# Substitutions in a nanobody designed against a HEPN domain protein

The target was the pEK499-p136 HEPN domain-containing protein from Thiogranum longum.

Target sequence: MGWCVLYGKRTCYNTAFFQIYNVMRRKPQQNILRAEDAANLYLLVLIPWELGLKKKTKGFDFEASAFKAFRETSNLDCTAFESSNELKKQMKHGLRSGVLPSNMILFLKGKNKAQGLIRAVRNAAAHGGVKESKIGSRWYICFDGNYRGKQNLYGRIQRTIFEEFLHALMSTAEHA

Starting nanobody, numbered sequentially along the chain: EVQLVESGGGLVQAGGSLRLSCVASGIIVSRSYMAWYRQPPGNERDWVATISRRFIYYADSVKGRFTVSRDNAKNTLYLQMNSLEPEDTATYYCWDGTSRIWGQGTLVTVSS

Co-folded model of the target and the binder:
């Protein structure tokens, strides 16, 4: 049943198939962001981050009502992790199972969830970790952020609600 | 330069209605991500409602009683407030998500 013609061993076949299967499941059409989406990242996230939010020590609230309402309406599964290893474990589990929420973000929490997520998105945008990909019949903005060798962001948001996501995320910094 | 000017606040009895206006310049309201916030006396500013190109969201405390709308010809955002309660007493602010500019606010007082 699991014989590998190329390797001549059952174990080799299963291993090779698993690796090929995982590569085939990764999005084959990853593109740079459209100008509109890149502009929104720059204007809504990068600029405010550089001008003040990176030094702000208070006033971030992940549970701000506006962001909570967005997550509920968009069915965004937004999960914080204490360690990069736990994040990577969940990332690999989701990829293997093939059943992922339509909108989902895994991120490294840091000291503050909201500031941590904003920082992770900003860093991914600055380092080429935000791309467009077609998954099934829909276009997504995909995040894959790594900082100093540690995974700190992974996820996807349907392109049609990406601008709303950025606004809702940045509203977590408006809490007094 | 972005400017937001709220108006329409005042004194109203519980159970009453009031419509707030936010006249905008420097942005196009129909294409903007905008929100209403309120600050009750002595308290922090609370989110009330948001309108974007695709969605309108409401805080649970106002859902079913408040309605956000826009008048594109007047470049104005509205907040229709019905079935007002004393807990709705606050200064109401209009906010633009791109510029991150606030209006100066309009005071709503709901008496028993």
């Amino acid at each position: 049943m699991g014989w590998c013609v190329l390797y001549g061993k059952r174990t080799c076949y299963n291993t090779a198939f698993f690796q090929i299967y995982n590569v085939m499941r990764r999005k084959p059409q990853q593109n740079i962001l459209r100008a509109e989406d890149a502009a929104n990242l720059y204007l809504l996230v990068l600029i405010p981050w550089e001008l003040g939010l990176k030094k702000k020590t208070k006033g971030f609230d992940f549970e701000a009502s506006a962001f909570k309402a967005f997550r509920e309406t968009s069915n965004l599964d937004c999960t914080a992790f204490e360690s990069s290893n736990e994040l990577k474990k969940q990332m690999k589990h989701g990829l293997r199972s093939g059943v992922l929420p339509s909108n989902m973000i895994l991120f490294l929490k840091g000291k503050n969830k909201a500031q941590g997520l904003i920082r992770a998105v900003r860093n991914a945008a600055a380092h080429g970790g935000v791309k467009e990909s077609k998954i099934g019949s829909r276009w997504y903005i995909c995040f894959d952020g790594n900082y100093r060798g540690k995974q700190n962001l992974y996820g996807r948001i349907q392109r049609t609600i990406f601008e709303e996501f950025l606004h809702a995320l940045m509203s977590t910094a408006e809490h007094a | 330069e972005v400017q937001l000017v709220e108006s329409g606040g005042g004194l109203v009895q519980a159970g009453g209605s009031l419509r707030l206006s936010c006249v905008a310049s420097g942005i196009i309201v129909s294409r903007s991500y905008m929100a209403w916030y309120r600050q009750p006396p002595g308290n922090e500013r609370d989110w009330v409602a948001t309108i974007s190109r695709r969605f309108i969201y409401y805080a649970d405390s106002v859902k079913g009683r408040f309605t956000v709308s826009r008048d594109n010809a007047k470049n104005t955002l509205y907040l229709q407030m019905n079935s007002l309660e004393p807990e709705d007493t606050a200064t109401y602010y209009c906010w633009d998500g791109t510029s991150r500019i606030w209006g100066q606010g309009t005071l709503v007082t709901v008496s028993s």

All structures and binding effects described here were computed with a model rather than measured.

## G to L at position 97

The binder's G97, in CDR3, only grazed the target's L44 and H167. The model predicted that changing it to L greatly weakened the interface relative to the starting design, which served as the baseline. The mutant could not be placed reliably on the target. Glycine has no side chain, and there may have been no room for one here.

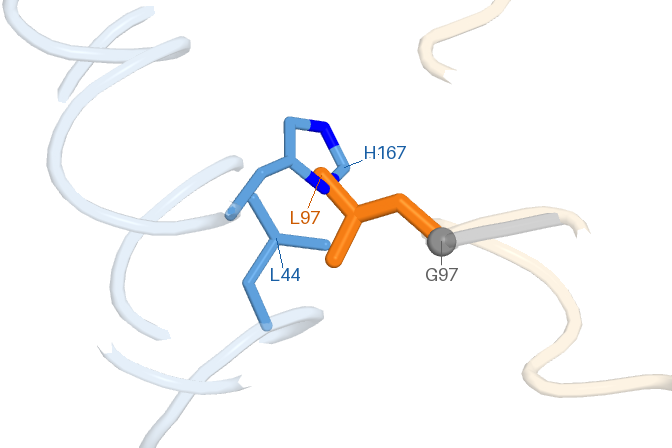
G to L at position 97, laid onto the baseline pose near L44 and H167, with the old residue gray, the new side chain orange and target residues blue. Here and below, any dashes link polar atoms that lie close in one sampled model; only those that persist from model to model count as bonds in the text.

## Y to T at position 33

The binder's Y33, in CDR1, rested against the target's H167. Replacing it with T hurt predicted binding severely, and no dependable pose emerged. Threonine keeps a hydroxyl but is much shorter, so it probably could not supply the broad surface of the ring.

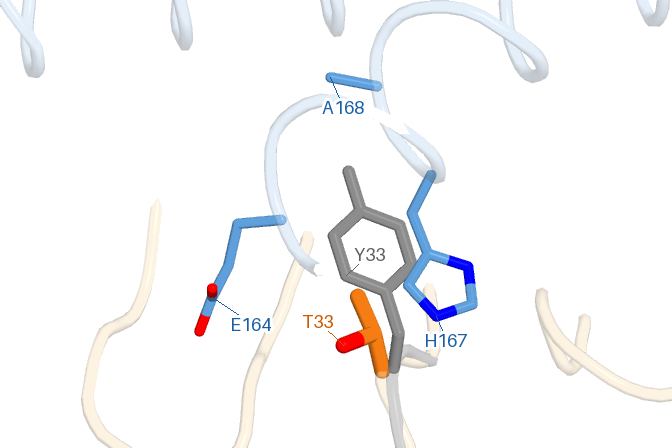
T in place of Y33, laid onto the baseline pose beside the target's E164, H167 and A168.

## S to N at position 52

In CDR2, the binder's S52 lay against the target's E164 and formed a hydrogen bond with it. The N mutant was predicted to bind far less tightly than the baseline, and its position on the target was uncertain. Asparagine can also donate hydrogen bonds, but its larger amide may not have fitted where the small hydroxyl did.

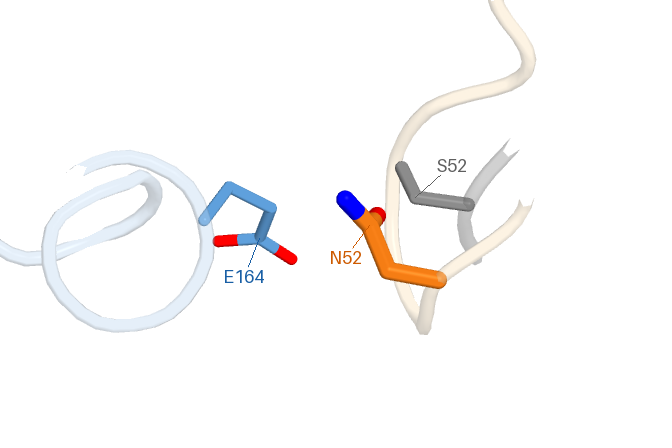
S to N at position 52, with the target's E164.

## G to P at position 97

The binder's G97, with its faint contact to the target's L44 and H167, was changed to P. The change was very harmful to modelled binding and left no reliable pose. Proline adds bulk and restricts the backbone, and either could have upset a loop built around glycine.

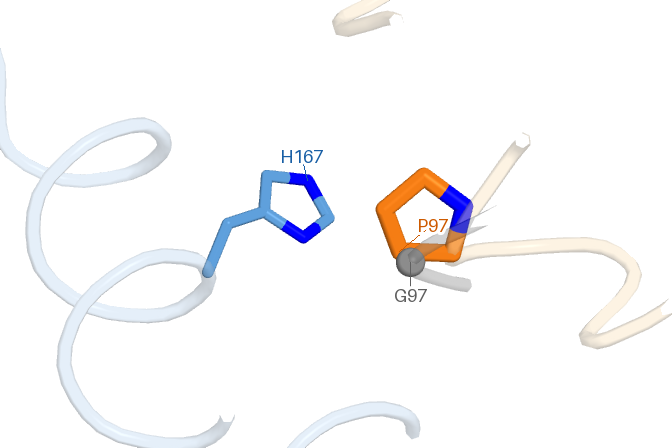
G to P at position 97, with the target's H167.

## R to H at position 54

The binder's R54, in CDR2, lay against the target's T160 and E164 and hydrogen-bonded to the T160 backbone. Substituting H amounted to a clear upgrade in predicted binding, and this mutant became the baseline.

H54 kept the bond to T160 and the packing on E164, and added hydrogen bonds to E164 through its side chain and backbone. The binder's R53 traded its salt bridges with the target's E36 and E163 for a backbone hydrogen bond to E164. The binder's F55 gained contact with the target's F70, while its Y57 left the target's T73. A more compact residue may have seated the loop better, and a full positive charge seemed unnecessary at position 54.

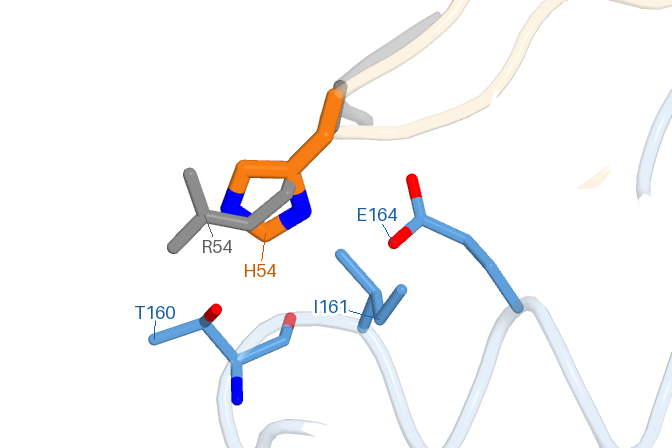
R to H at position 54, with the target's T160, I161 and E164.

## M to L at position 34

The binder's M34, in CDR1, had no consistent contact with the target. According to the model, changing it to L left the interface about as strong as before, so the substitution was not kept. L34 also stayed clear of the target. This position usually faces a nanobody's core, where similar hydrophobic residues can often be exchanged.

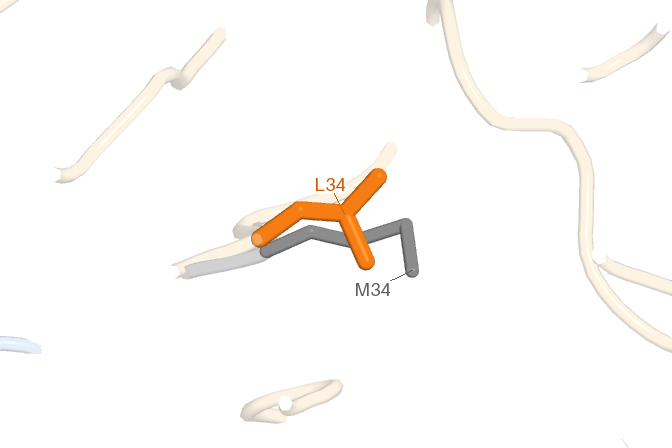
M to L at position 34, with no target residue near enough to be drawn.

## S to D at position 52

The binder's S52, still hydrogen-bonded to the target's E164, was replaced with D. Predicted binding fell sharply, and the model found no convincing pose. Aspartate is larger than serine and would set a negative charge beside the glutamate, probably adding repulsion to the problem of fit suspected with asparagine.

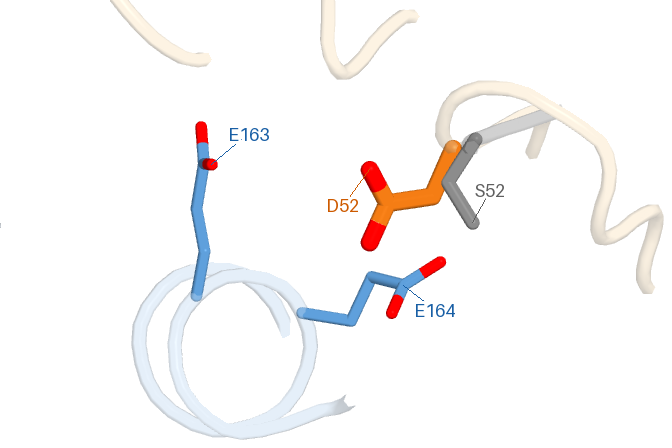
D in place of S52, laid onto the baseline pose beside the target's E163 and E164.

## S to W at position 99

The binder's S99, in CDR3, made no lasting contact with the target. The W mutant was expected to bind about as tightly as the baseline and was not carried forward. W99 reached the target's Y13, and the binder's R100 gained a hydrogen bond to the backbone of the target's M170. The site evidently had room for a large ring, but the added contacts brought no clear predicted benefit.

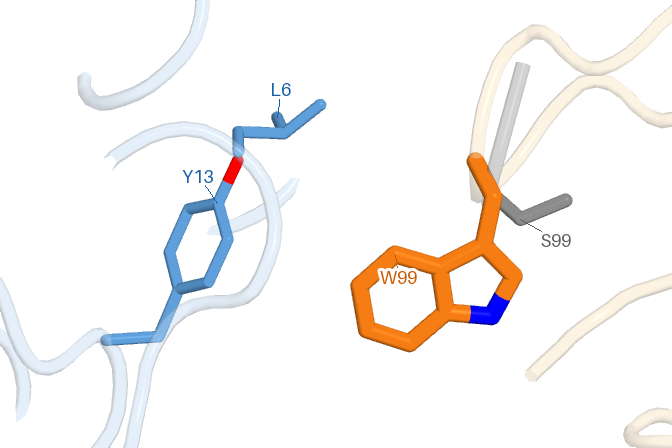
S to W at position 99, with the target's L6 and Y13.

## R to Y at position 100

The binder's R100, in CDR3, formed a salt bridge with the target's E174. Changing it to Y did great harm to computed binding, and the mutant had no well-defined pose. Tyrosine is large and can donate a hydrogen bond, but it lacks the positive charge that probably secured this loop to the glutamate.

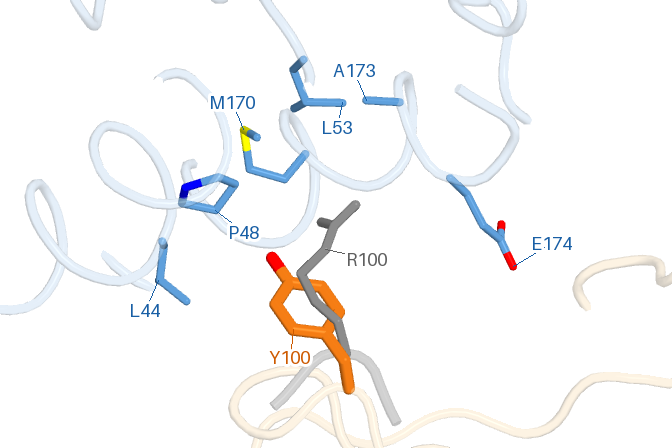
R to Y at position 100, with target residues including P48, M170 and E174.

## R to L at position 100

The binder's R100, the partner of the target's E174, was next changed to L. This was a major downgrade in predicted binding, again without a trustworthy pose. Leucine might have suited the nonpolar target residues nearby, such as P48 and L53, but it offered nothing to the carboxylate of E174.

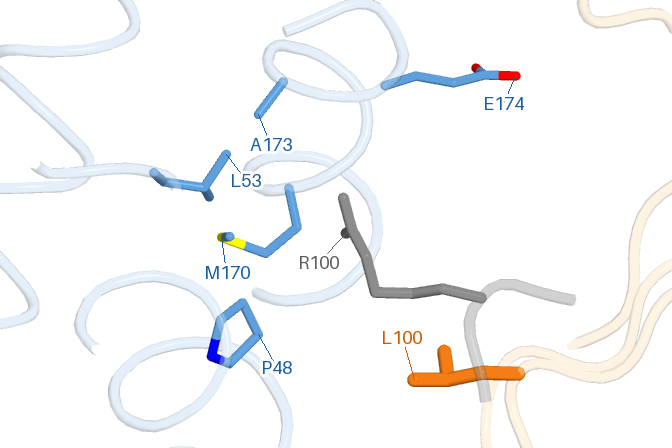
R to L at position 100, with target residues including P48, L53 and E174.

## R to V at position 100

Another mutant put V in place of the binder's R100 and its salt bridge to the target's E174. The model indicated a much weaker interface and could not settle on a pose. Aromatic, medium and small uncharged residues had all fared alike, suggesting that arginine's charge, together with its reach, mattered here.

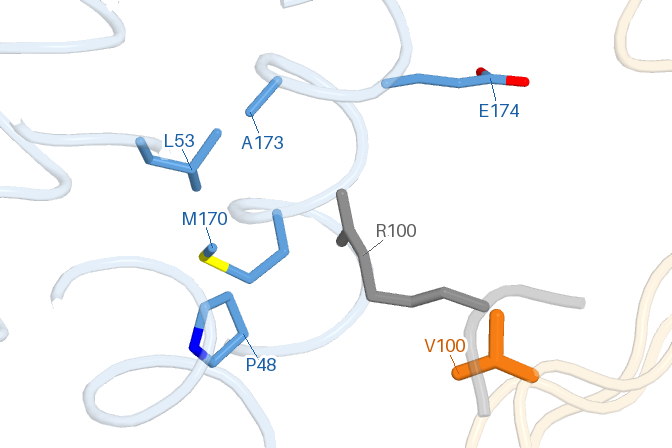
R to V at position 100, with target residues including P48, A173 and E174.

## Y to R at position 57

In the baseline, the binder's Y57, in CDR2, lay against the target's A69 and F70. Substituting R hurt predicted binding badly.

R57 formed a salt bridge with the target's E164, but the packing on A69 and F70 disappeared. The binder's Y33 and S52 also lost their contacts with E164, including the serine's hydrogen bond. The arginine appeared to abandon a nonpolar patch and compete for a glutamate that already had partners.

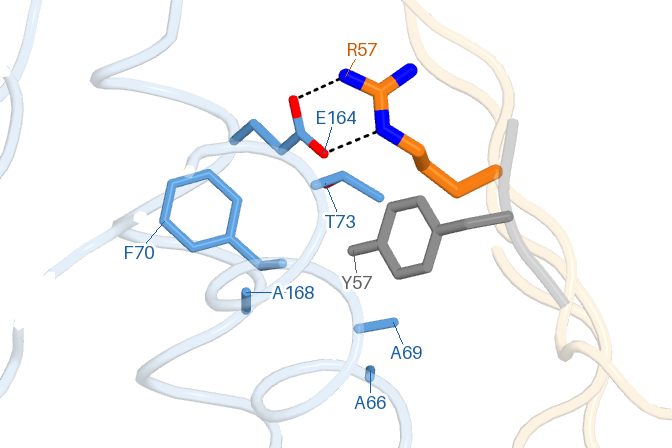
Y to R at position 57, with target residues including A69, F70 and E164.

## S to F at position 52

The binder's S52, which both touched and hydrogen-bonded to the target's E164, was changed to F. This mutant was predicted to bind far more weakly than the baseline, with no credible pose. The ring added bulk and removed the hydroxyl. Neutral polar, acidic and aromatic replacements all pointed to a tight space suited to a small hydrogen-bond donor.

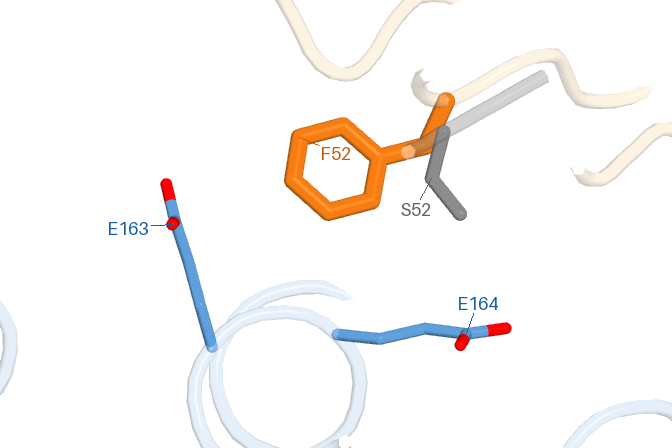
S to F at position 52, with the target's E163 and E164.

## Y to L at position 33

The binder's Y33, which in this baseline touched the target's E164 as well as H167, was replaced with L. The change cut modelled binding steeply and left the pose unresolved. Neither threonine's hydroxyl nor leucine's hydrophobic bulk had sufficed, so the length and flat face of tyrosine were probably what suited this site.

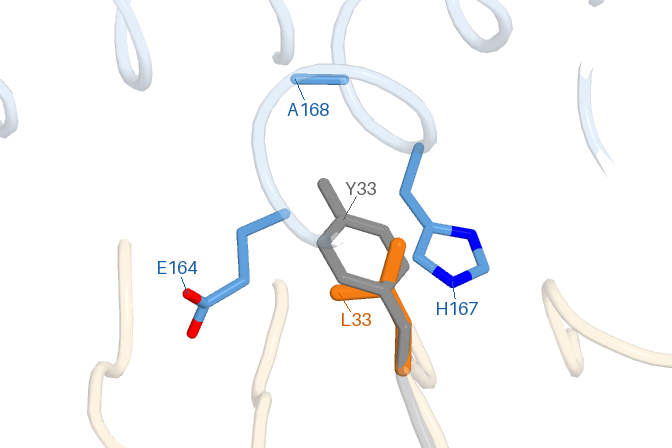
L in place of Y33, laid onto the baseline pose beside the target's E164, H167 and A168.

## S to G at position 99

The binder's S99, without a regular target contact of its own, was changed to G. The result was a plain downgrade in predicted binding.

G99 made no steady contact either, but the pose shifted. The binder's W95 and R100 lost their hold on the target's E174, and its T98 left the target's L44. The binder's R45 gained a backbone hydrogen bond to the target's H175. Since tryptophan had been tolerated here, glycine's extra flexibility may have loosened CDR3.

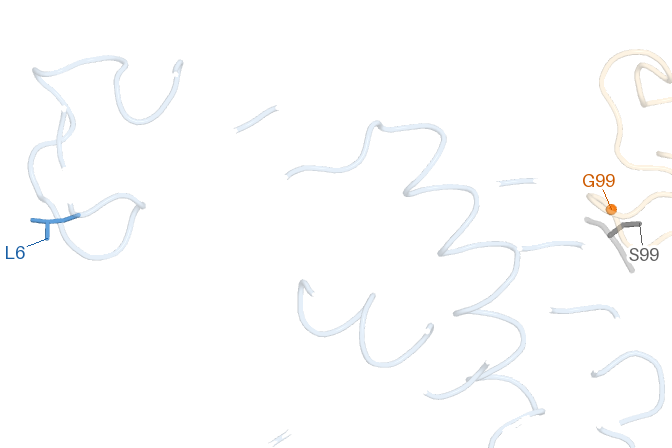
S to G at position 99, with the target's L6.

## G to R at position 97

The binder's G97, just brushing the target's L44 and H167, was replaced with R. The model predicted a drastically weakened interface and gave no reliable placement. Even with the target's E174 nearby, a positive charge fared like leucine and proline. The position seemed to need glycine's small size or its backbone freedom.

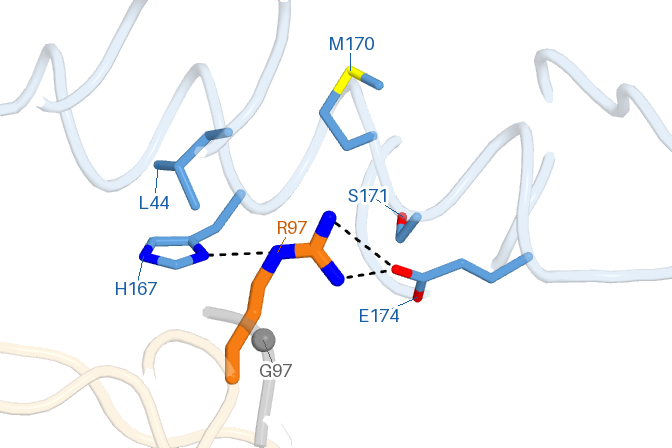
G to R at position 97, with target residues including L44, H167 and E174.

## H to L at position 54

The binder's H54, hydrogen-bonded to the target's T160 backbone and E164, was changed to L. This helped predicted binding greatly, and the mutant became the baseline.

L54 gave up those hydrogen bonds and nestled against the target's I161 and E164. The binder's R53 regained its salt bridge with the target's E163, and its Y57 returned to the target's T73 and formed a hydrogen bond with E164. Lost were the packing of the binder's S52 on E164, the R53 backbone bond to E164, and the contact of the binder's F55 with the target's F70. The progression from R through H to L suggested that this site favored compact, nonpolar packing, with neighboring residues supplying the polar contacts.

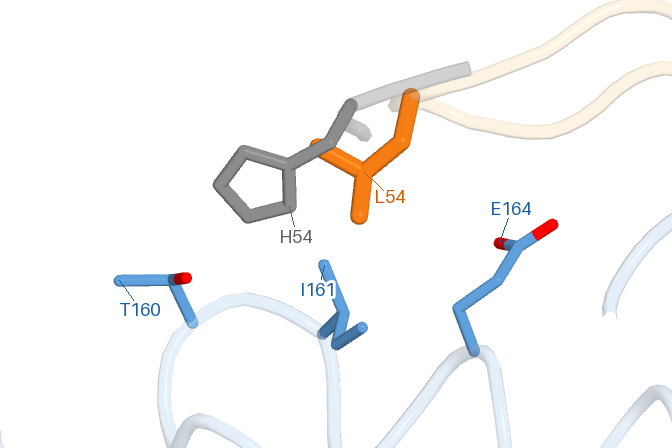
H to L at position 54, with the target's T160, I161 and E164.

## R to I at position 31

The binder's R31, in CDR1, did not consistently touch the target. The I mutant was predicted to bind less tightly than the baseline and was set aside. I31 had no steady contact either, and the only change was added packing of the binder's Y57 on the target's E164. The contacts did not explain the decline.

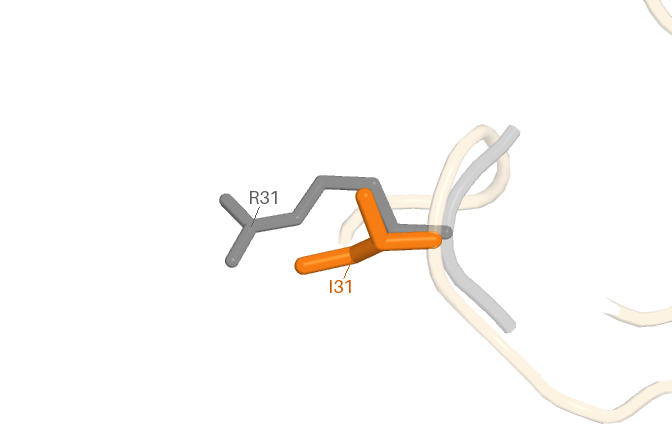
R to I at position 31, with no target residue near enough to be drawn.

## The resulting design

The best design differed from the start only by R to L at position 54, reached by way of H. It had a confidently modelled interface and was predicted to bind far better than the starting nanobody.

Final sequence: EVQLVESGGGLVQAGGSLRLSCVASGIIVSRSYMAWYRQPPGNERDWVATISRLFIYYADSVKGRFTVSRDNAKNTLYLQMNSLEPEDTATYYCWDGTSRIWGQGTLVTVSS

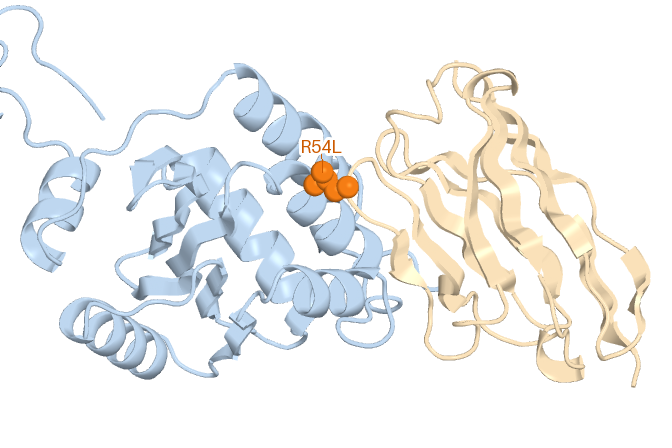
The whole final complex, with the target pale blue, the binder pale orange and the side chain that differs from the start as orange spheres.

## What the predictions favor at this target

The modelled interface centered on the target's E164 and E174. Around E164, the predictions favored a small hydroxyl at binder position 52, tyrosine at 33 reaching across to the target's H167, and leucine at 54 against the target's I161. Tyrosine suited position 57, where it covered the target's A69, F70 and T73 while hydrogen-bonding to E164. At E174, they favored arginine at binder position 100, with glycine kept nearby at 97.

Other binder residues contributed contacts but were never varied. R53 paired with the target's E163, F55 touched T73 and E164, W47 lay on S65 and A66, and T98 met L44. The binder's Y37, W95 and W102 gathered around E174.

The predictions argued against larger or acidic residues at binder position 52, shorter nonaromatic ones at 33, a side chain at 97, uncharged residues at 100 and arginine at 57. Glycine at 99 and isoleucine at 31 were also unfavorable, although neither steadily touched the target. A new salt bridge or hydrogen bond was no guarantee of a gain, and the greatest predicted improvement came from a nonpolar side chain placed among polar neighbors.